The binder, a nanobody, covers a surface made mostly of beta strands on the bacterial ribosome hibernation promoting factor, where aromatic and aliphatic side chains lie among charged ones. All structures and changes in binding described here are predictions, not measurements.

Target: MHIYVNGRNIEITDAIKSYVKEKIGKVANHYDQIQGIEVVLSVIKNPSASGKHVAEVLCKTNSGTIKAEEAAESMYASIDLLADKLDRQVKKLKDKNLGSDKSSIRTEAVEGAEAEKEEETVEE

Starting binder: QVQLVESGGGLVQPRGSLRLSCAASGFTLIRYFVSWYRQAPGKEREMVSTISPPDGDTNYSDSVKGRFTISRDNAKNTVYLHMNSLKPEDTAVYYCNAFNYYLDPWGQGTQVTVSS

Predicted starting complex, target first:
Amino acid sequence: MHIYVNGRNIEITDAIKSYVKEKIGKVANHYDQIQGIEVVLSVIKNPSASGKHVAEVLCKTNSGTIKAEEAAESMYASIDLLADKLDRQVKKLKDKNLGSDKSSIRTEAVEGAEAEKEEETVEE
Amino acid sequence: QVQLVESGGGLVQPRGSLRLSCAASGFTLIRYFVSWYRQAPGKEREMVSTISPPDGDTNYSDSVKGRFTISRDNAKNTVYLHMNSLKPEDTAVYYCNAFNYYLDPWGQGTQVTVSS
């Protein structure tokens, strides 16, 4: 399992890199069909209301690709939120592959979100 | 515009060797996971090998371990698949894929045929 940690116009400390690998690695270890993971970390200089530190992940598996992002007031918090979101999406992809063939494209997002109005595809 | 172009496929005898090339334009491969996939007639596309950014760690499917080697030439912006000890079951169209968070381009494929 290879987790590539990249900074977008910022330098990534060894502490942050290790934290990403620990948190994201724990999620990834539950799913053995992962080909590669990239985590992109950035800081918004003119932040909106939600947060200044953005953590994005691309997780490529044999069964599909997961993209997710989270933002928070600290990089560690954004990574924590991202790991939780990735865990939910990996579980959703695993359940789809185990024969939960409802042909309901939106239901993958519903399982990850409680409200229907924010149902987006997790592919991007 | 981003593009991947595979080359080096062909007809080869069992136990023979080939080198496939995947040349990129419009982006720099060192920052991408670069994978070779293959698809035989009537089968699903399967991963063969991946080289990871930036240090070049490699991964192989069990079916090709010890026979195939993936490598990257950063100066030529090219990834290679060195295929040795080829078997008839290696017959397939071989595809190059590069991916990161933003892009996931694919090549058009190159045919490898191992005739008995």
């Amino acid at each position: 399992m290879h987790i590539y940690v990249n900074g977008r116009n910022i330098e990534i400390t060894d502490a942050i890199k290790s934290y990403v690998k620990e948190k994201i690695g724990k999620v990834a270890n539950h799913y053995d069909q992962i080909q590669g993971i990239e985590v992109v970390l950035s800081v918004i200089k003119n932040p909106s209301a939600s947060g200044k530190h953005v953590a994005e992940v691309l997780c490529k598996t044999n069964s599909g690709t997961i993209k997710a992002e989270e933002a928070a007031e600290s990089m560690y918090a954004s990574i924590d939120l991202l790991a939780d979101k990735l865990d939910r999406q990996v579980k959703k992809l695993k359940d789809k592959n185990l024969g939960s063939d409802k042909s309901s494209i939106r239901t993958e997002a519903v399982e990850g979100a409680e409200a229907e109005k924010e149902e987006e595809t997790v592919e991007e | 515009q981003v593009q991947l172009v595979e080359s080096g496929g062909g007809l080869v005898q069992p136990r023979g060797s080939l080198r496939l090339s995947c040349a990129a334009s419009g982006f720099t491969l060192i920052r991408y996971f670069v994978s070779w996939y293959r698809q035989a007639p009537g089968k699903e596309r399967e991963m063969v090998s991946t080289i990871s950014p930036p240090d070049g760690d490699t991964n192989y499917s069990d079916s090709v371990k010890g026979r195939f080697t993936i490598s990257r030439d950063n100066a030529k912006n090219t990834v290679y698949l060195h295929m040795n000890s080829l078997k008839p079951e290696d017959t397939a169209v071989y595809y190059c894929n590069a991916f990161n968070y933003y892009l996931d381009p694919w090549g058009q494929g190159t045919q490898v045929t191992v005739s008995s």

Residues are numbered sequentially along each chain, not by an antibody scheme. Each mutant is built on the best design so far and compared with it. Substitutions are always in the binder, whose antigen-binding loops are called CDR1, CDR2 and CDR3.

Q: Phe33 in CDR1 rests on target Tyr4, Gly36 and Ile37, and Ser52 in CDR2 on target His2. Suppose Phe33Trp/Ser52Ala were present. Would predicted binding be poorer?

A: Yes, far poorer, so the starting design stays. No reliable bound arrangement emerges. With a ring enlarged and a hydroxyl removed together, neither substitution can be singled out.

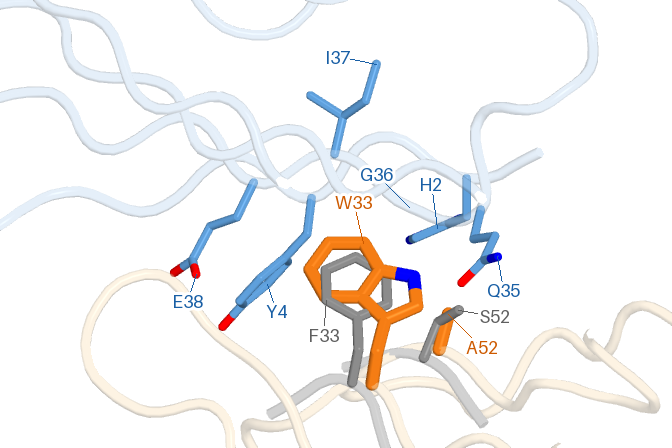
Phe33Trp/Ser52Ala near target His2, Tyr4 and Gln35 to Glu38, with old side chains gray, new ones orange and target residues blue. In every panel, a dashed line is a polar contact in that particular model; the description keeps to bonds found in a majority of the models.

Q: Pro54 in CDR2 lies against target Tyr4, while Leu103 in CDR3 has no lasting target contact. Claim: Pro54Gly/Leu103Ser is predicted to bind better. Agree or disagree?

A: Agree, and both substitutions are carried forward. Gly54 only grazes Tyr4, Ser103 makes no lasting contact, and binder Asp104 loses its salt bridge to target Lys60. The contacts do not explain the gain.

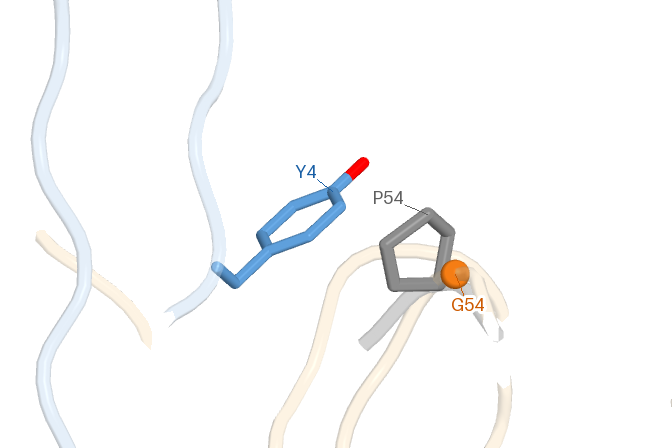
Pro54Gly beside target Tyr4, with the old binder laid onto the new pose.

Q: Binder Phe33 now touches target His2 as well as Tyr4, Gly36 and Ile37. What is the expected affinity change for Phe33Gly?

A: A large predicted decrease, and Phe33 stays. The mutant cannot be placed on the target with confidence. Target Gly36 has no side chain, so a binder ring can lie close to the strand there, and removing the ring probably leaves a gap.

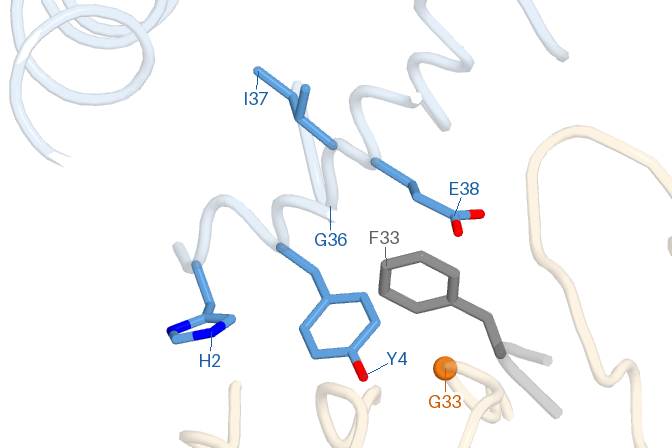
Phe33Gly with target His2, Tyr4 and Gly36 to Glu38.

Q: Arg31 in CDR1 hydrogen-bonds to target Asn6. Can Arg31Asn out-bind the best design so far in the prediction?

A: No, it roughly ties and is not adopted. Asn31 hydrogen-bonds to target Tyr4 instead, so one polar contact may simply make up for another.

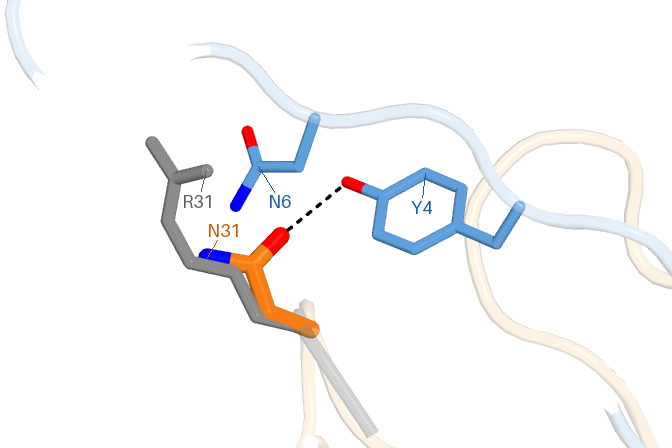
Arg31Asn beside target Tyr4 and Asn6.

Q: Phe33Thr puts a small, branched side chain in place of the ring covering target His2, Tyr4, Gly36 and Ile37. Is this mutant predicted to bind more tightly?

A: No, much less tightly, and it is dropped. Its position on the target is uncertain. Threonine probably lacks the reach and flat face needed to span these strands.

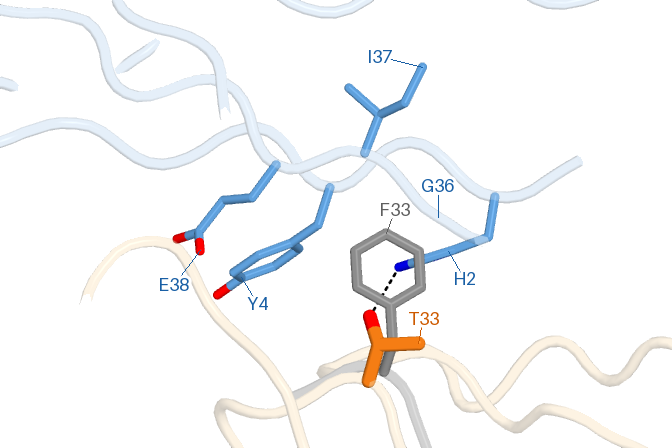
Phe33Thr facing target His2, Tyr4 and Gly36 to Glu38.

Q: Pro53 in CDR2 sits against target Tyr4. How would Pro53Tyr change the modelled interaction?

A: It would weaken it, so Pro53 stays. Tyr53 presses on Tyr4, forms a backbone hydrogen bond with it, and hydrogen-bonds to target Asn6 and Glu38. The binder shifts: its Ser35 bonds to target Gln35 and its Ser52 reaches Tyr4, but its Phe33 leaves target Ile37. Fitting the rigid ring may cost more at Phe33 than the new bonds repay.

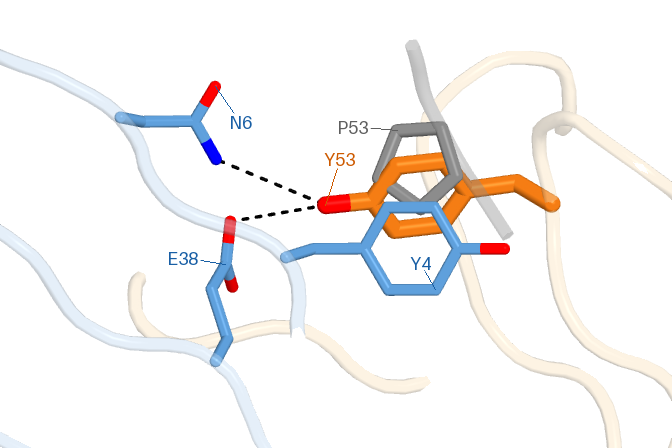
Pro53Tyr with target Tyr4, Asn6 and Glu38.

Q: Thr50 in CDR2 brushes target Gln35, and Asp104 in CDR3 brushes target Lys60 and Glu118. Suppose Thr50Leu/Asp104Tyr were present. Would predicted binding be poorer?

A: Yes, and neither substitution is kept. Leu50 settles against target His2 and Gln35, and Tyr104 against target Leu58, so the added packing does not account for the loss. Removing a negative charge near Lys60 could matter, but that change is not tested alone.

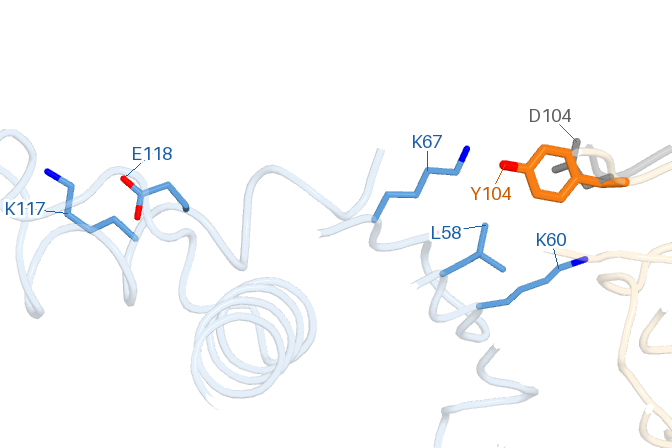
Asp104Tyr with target Leu58, Lys60, Lys67, Lys117 and Glu118.

Q: Binder Phe33 covers target His2, Tyr4, Gly36 and Ile37, and Phe99 in CDR3 leans on target Lys60. Claim: Phe33Leu/Phe99Tyr is predicted to bind better. Agree or disagree?

A: Disagree; it is predicted to bind far worse and is set aside. No dependable complex is found. Losing the ring at 33 would fit the glycine and threonine results, though the new hydroxyl at 99 may contribute.

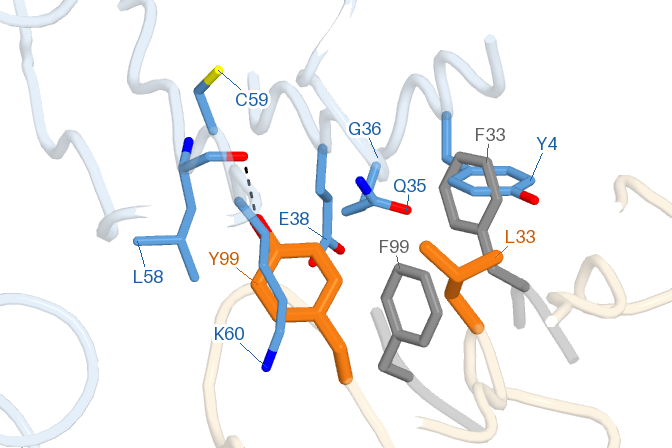
Phe33Leu/Phe99Tyr with target Tyr4, Gln35, Gly36, Glu38 and Leu58 to Lys60.

Q: Phe33Asp places a carboxylate where the ring meets target His2, Tyr4, Gly36 and Ile37. What is the expected affinity change?

A: A steep predicted decrease, and Phe33 is retained. The binder has no well-defined placement. Aspartate probably gives up the packing while burying a charge near target Glu38, which is also negative.

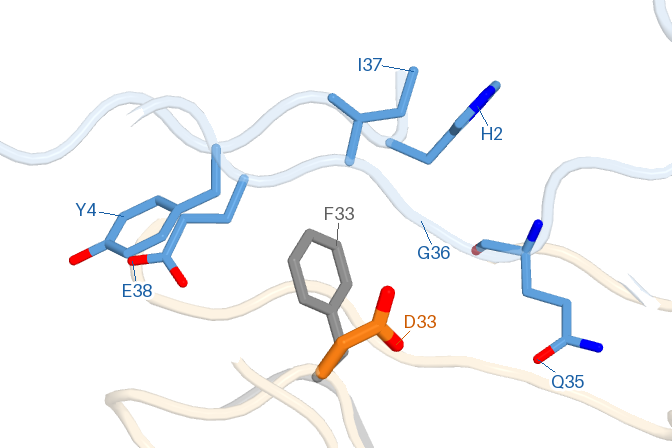
Phe33Asp laid onto the earlier design's pose, with target His2, Tyr4 and Gln35 to Glu38.

Q: In CDR2, Ser52 now only skims target His2, and Asp55 has no consistent contact. Can Ser52Pro/Asp55Ser out-bind the best design so far in the prediction?

A: No, it falls short and is discarded. Pro52 sits against His2, Ser55 has no consistent contact either, and the binder moves, its Asp57 gaining a backbone hydrogen bond with His2. Proline may constrain the loop unfavorably, but the contacts offer no clear cause.

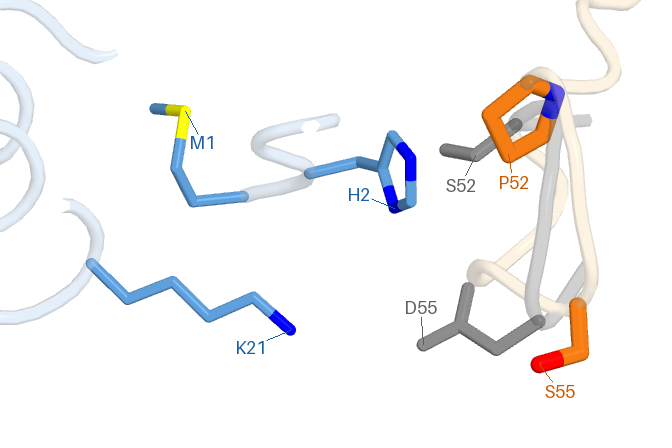
Ser52Pro/Asp55Ser with target Met1, His2 and Lys21.

Q: Tyr101 in CDR3 nestles among target Val40, Glu56, Val57, Leu58 and Lys67. It hydrogen-bonds to Glu56 and makes backbone hydrogen bonds with Glu38 and Lys67. Is Tyr101Glu predicted to bind more tightly?

A: No, far less tightly, so Tyr101 stays. No trustworthy binding arrangement remains. Glutamate probably cannot replace the ring on this partly hydrophobic patch, and it brings negative charge close to Glu38 and Glu56.

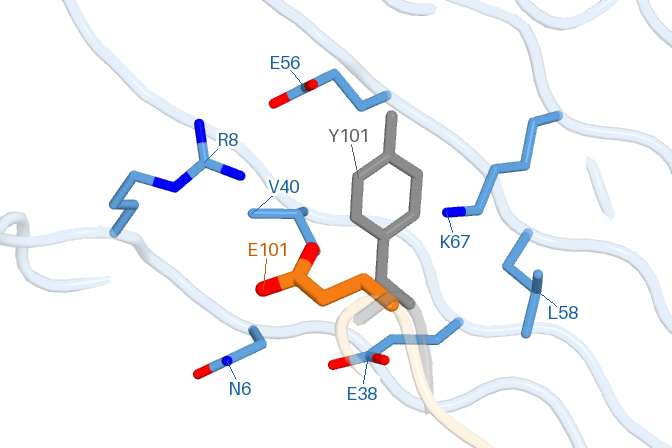
Tyr101Glu laid onto the earlier design's pose, with target Asn6, Arg8, Glu38, Val40, Glu56, Leu58 and Lys67.

Q: Asn100 in CDR3 makes only light contact with target Glu38 and Leu58. How would Asn100Phe change the modelled interaction?

A: It would weaken it greatly, and Asn100 stays. The mutant does not dock convincingly. The light contacts alone do not explain this, but asparagine may help shape the loop between binder Phe99 and Tyr101, where a bulkier residue might not fit.

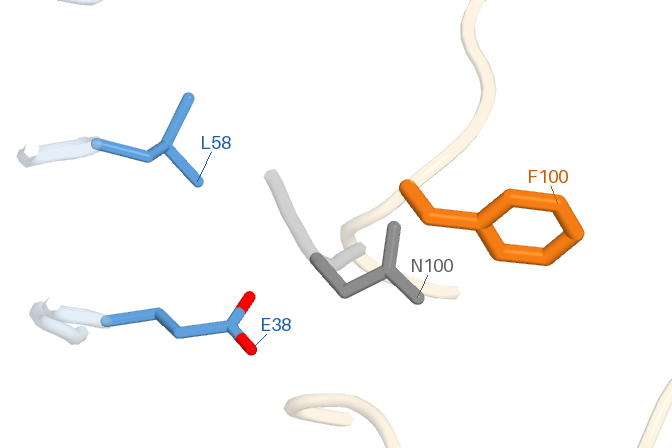
Asn100Phe laid onto the earlier design's pose, beside target Glu38 and Leu58.

Q: Asp57 in CDR2 lies lightly against target Met1 and His2, as binder Asn100 does against target Glu38 and Leu58. Suppose Asp57Tyr/Asn100Gln were present. Would predicted binding be poorer?

A: Yes, much poorer, and the pair is dropped. The bound position is unresolved. Position 100 may not accept even a slightly longer amide, but Tyr57 could equally be responsible.

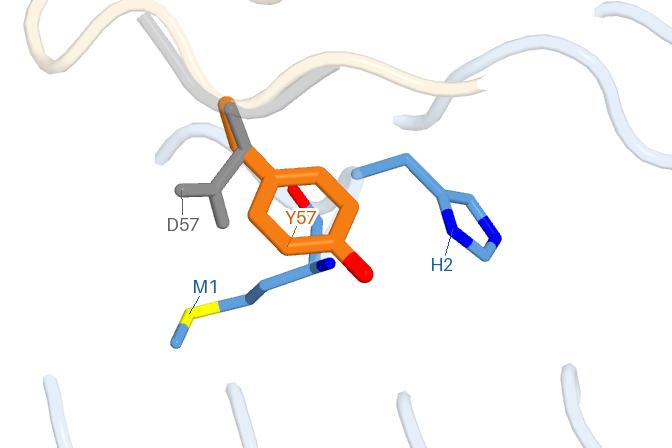
Asp57Tyr laid onto the earlier design's pose, beside target Met1 and His2.

Q: Binder Ser52 skims target His2, and Tyr102 in CDR3 hydrogen-bonds to target Arg8. Claim: Ser52Leu/Tyr102Gln is predicted to bind better. Agree or disagree?

A: Disagree; predicted binding is far worse, and neither is kept. No credible complex results. Every mutant replacing Ser52 has lost ground, which hints that its small polar side chain matters, but each carries a second substitution.

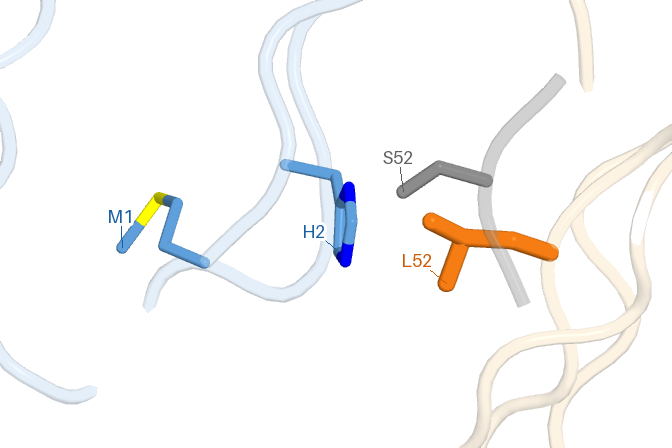
Ser52Leu beside target Met1 and His2.

Q: Pro53Arg puts a long, positive side chain in place of the proline resting on target Tyr4. What is the expected affinity change?

A: A predicted increase, making this the best design so far. Arg53 keeps the contact with Tyr4 and forms a salt bridge to target Glu38, against which binder Tyr101 now also packs. Unlike tyrosine, flexible arginine seems able to reach Glu38 without displacing the binder, and it offers the opposite charge.

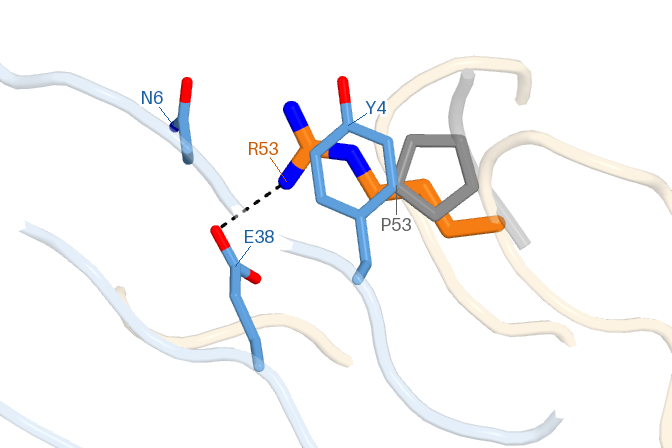
Pro53Arg with target Tyr4, Asn6 and Glu38.

Q: Binder Phe33 covers target His2, Tyr4, Gly36 and Ile37, while binder Gly54 grazes Tyr4. Can Phe33Trp/Gly54Asp out-bind the best design so far in the prediction?

A: Yes, it can, and both substitutions are carried forward. Trp33 spans Tyr4, Gly36, Ile37 and Glu38, and Asp54 lies against Tyr4. The binder shifts so that its Ser35 hydrogen-bonds to target Gln35, its Thr50 meets Gln35, and its framework Met47 meets target Asn62. Binder Asp57 loses a hydrogen bond to the backbone of target Met1, binder Asn59 leaves His2, and binder Tyr102 loses its bond to target Arg8.

The broader ring plausibly suits these strands, though the credit cannot be divided. Tryptophan also appeared in Phe33Trp/Ser52Ala, so that earlier loss may reflect Ala52 or the different residues then at 53, 54 and 103.

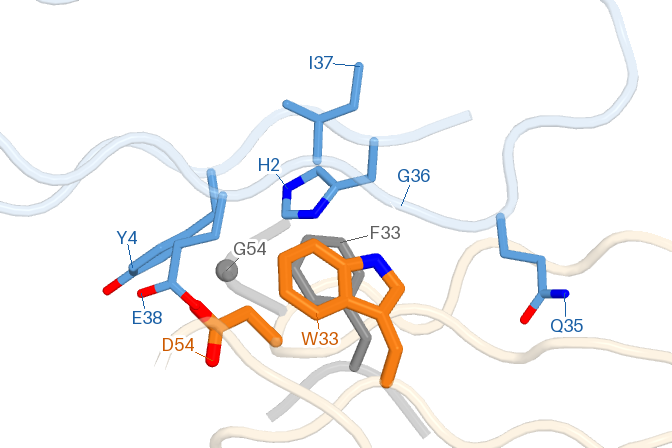
Phe33Trp/Gly54Asp with target His2, Tyr4 and Gln35 to Glu38.

Q: Binder Tyr101 touches target Glu38, Val40, Glu56, Val57, Leu58 and Lys67, with its hydrogen bonds intact. Is Tyr101Leu predicted to bind more tightly?

A: No, much less tightly, and Tyr101 stays. The mutant has no convincing place on the target. Hydrophobicity alone appears insufficient: like glutamate, leucine lacks the broad ring and the hydroxyl that can bond to Glu56.

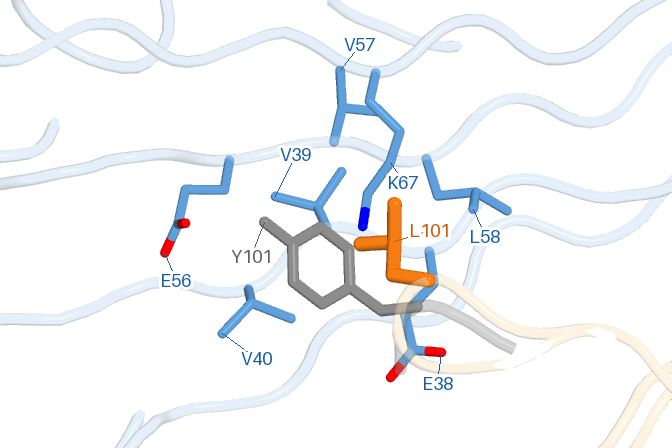
Tyr101Leu laid onto the earlier design's pose, with target Glu38 to Val40, Glu56 to Leu58 and Lys67.

The best design overall differs from the start by Phe33Trp/Pro53Arg/Pro54Asp/Leu103Ser. It is predicted to bind far better than the starting binder, and its interface is modelled with confidence.

Final binder: QVQLVESGGGLVQPRGSLRLSCAASGFTLIRYWVSWYRQAPGKEREMVSTISRDDGDTNYSDSVKGRFTISRDNAKNTVYLHMNSLKPEDTAVYYCNAFNYYSDPWGQGTQVTVSS

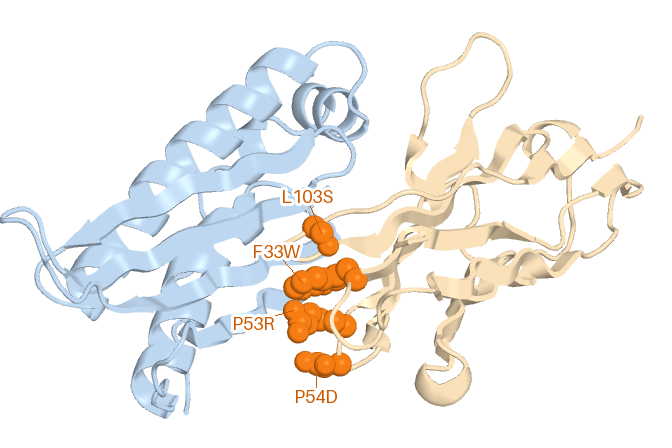
The whole final complex, with the target pale blue, the binder pale orange and side chains that differ from the start as orange spheres.

Against this target, the predictions favor two aromatic anchors. Binder position 33 needs a large ring, phenylalanine or, in the final setting, tryptophan, over target Tyr4, Gly36 and Ile37. Position 101 needs tyrosine, lying on target Val40, Val57 and Leu58 and bonding to Glu56. At binder position 53, arginine is favored, joining packing on Tyr4 to a salt bridge with target Glu38.

Around these, the favored design has binder Phe99 against target Gln35, Gly36, Leu58 and Lys60, binder Asn97 bonded to Lys60, and binder Ser35 and framework Tyr37 bonded to Gln35. Binder position 31 accepts either arginine or asparagine.

The predictions argue against small or acidic residues at 33, glutamate or leucine at 101, tyrosine at 53 and phenylalanine at 100. Keeping Ser52 and Asn100 is prudent, although Ser52 is never changed alone. Extra contacts do not by themselves signal better predicted binding, since several mutants gain them and still lose ground.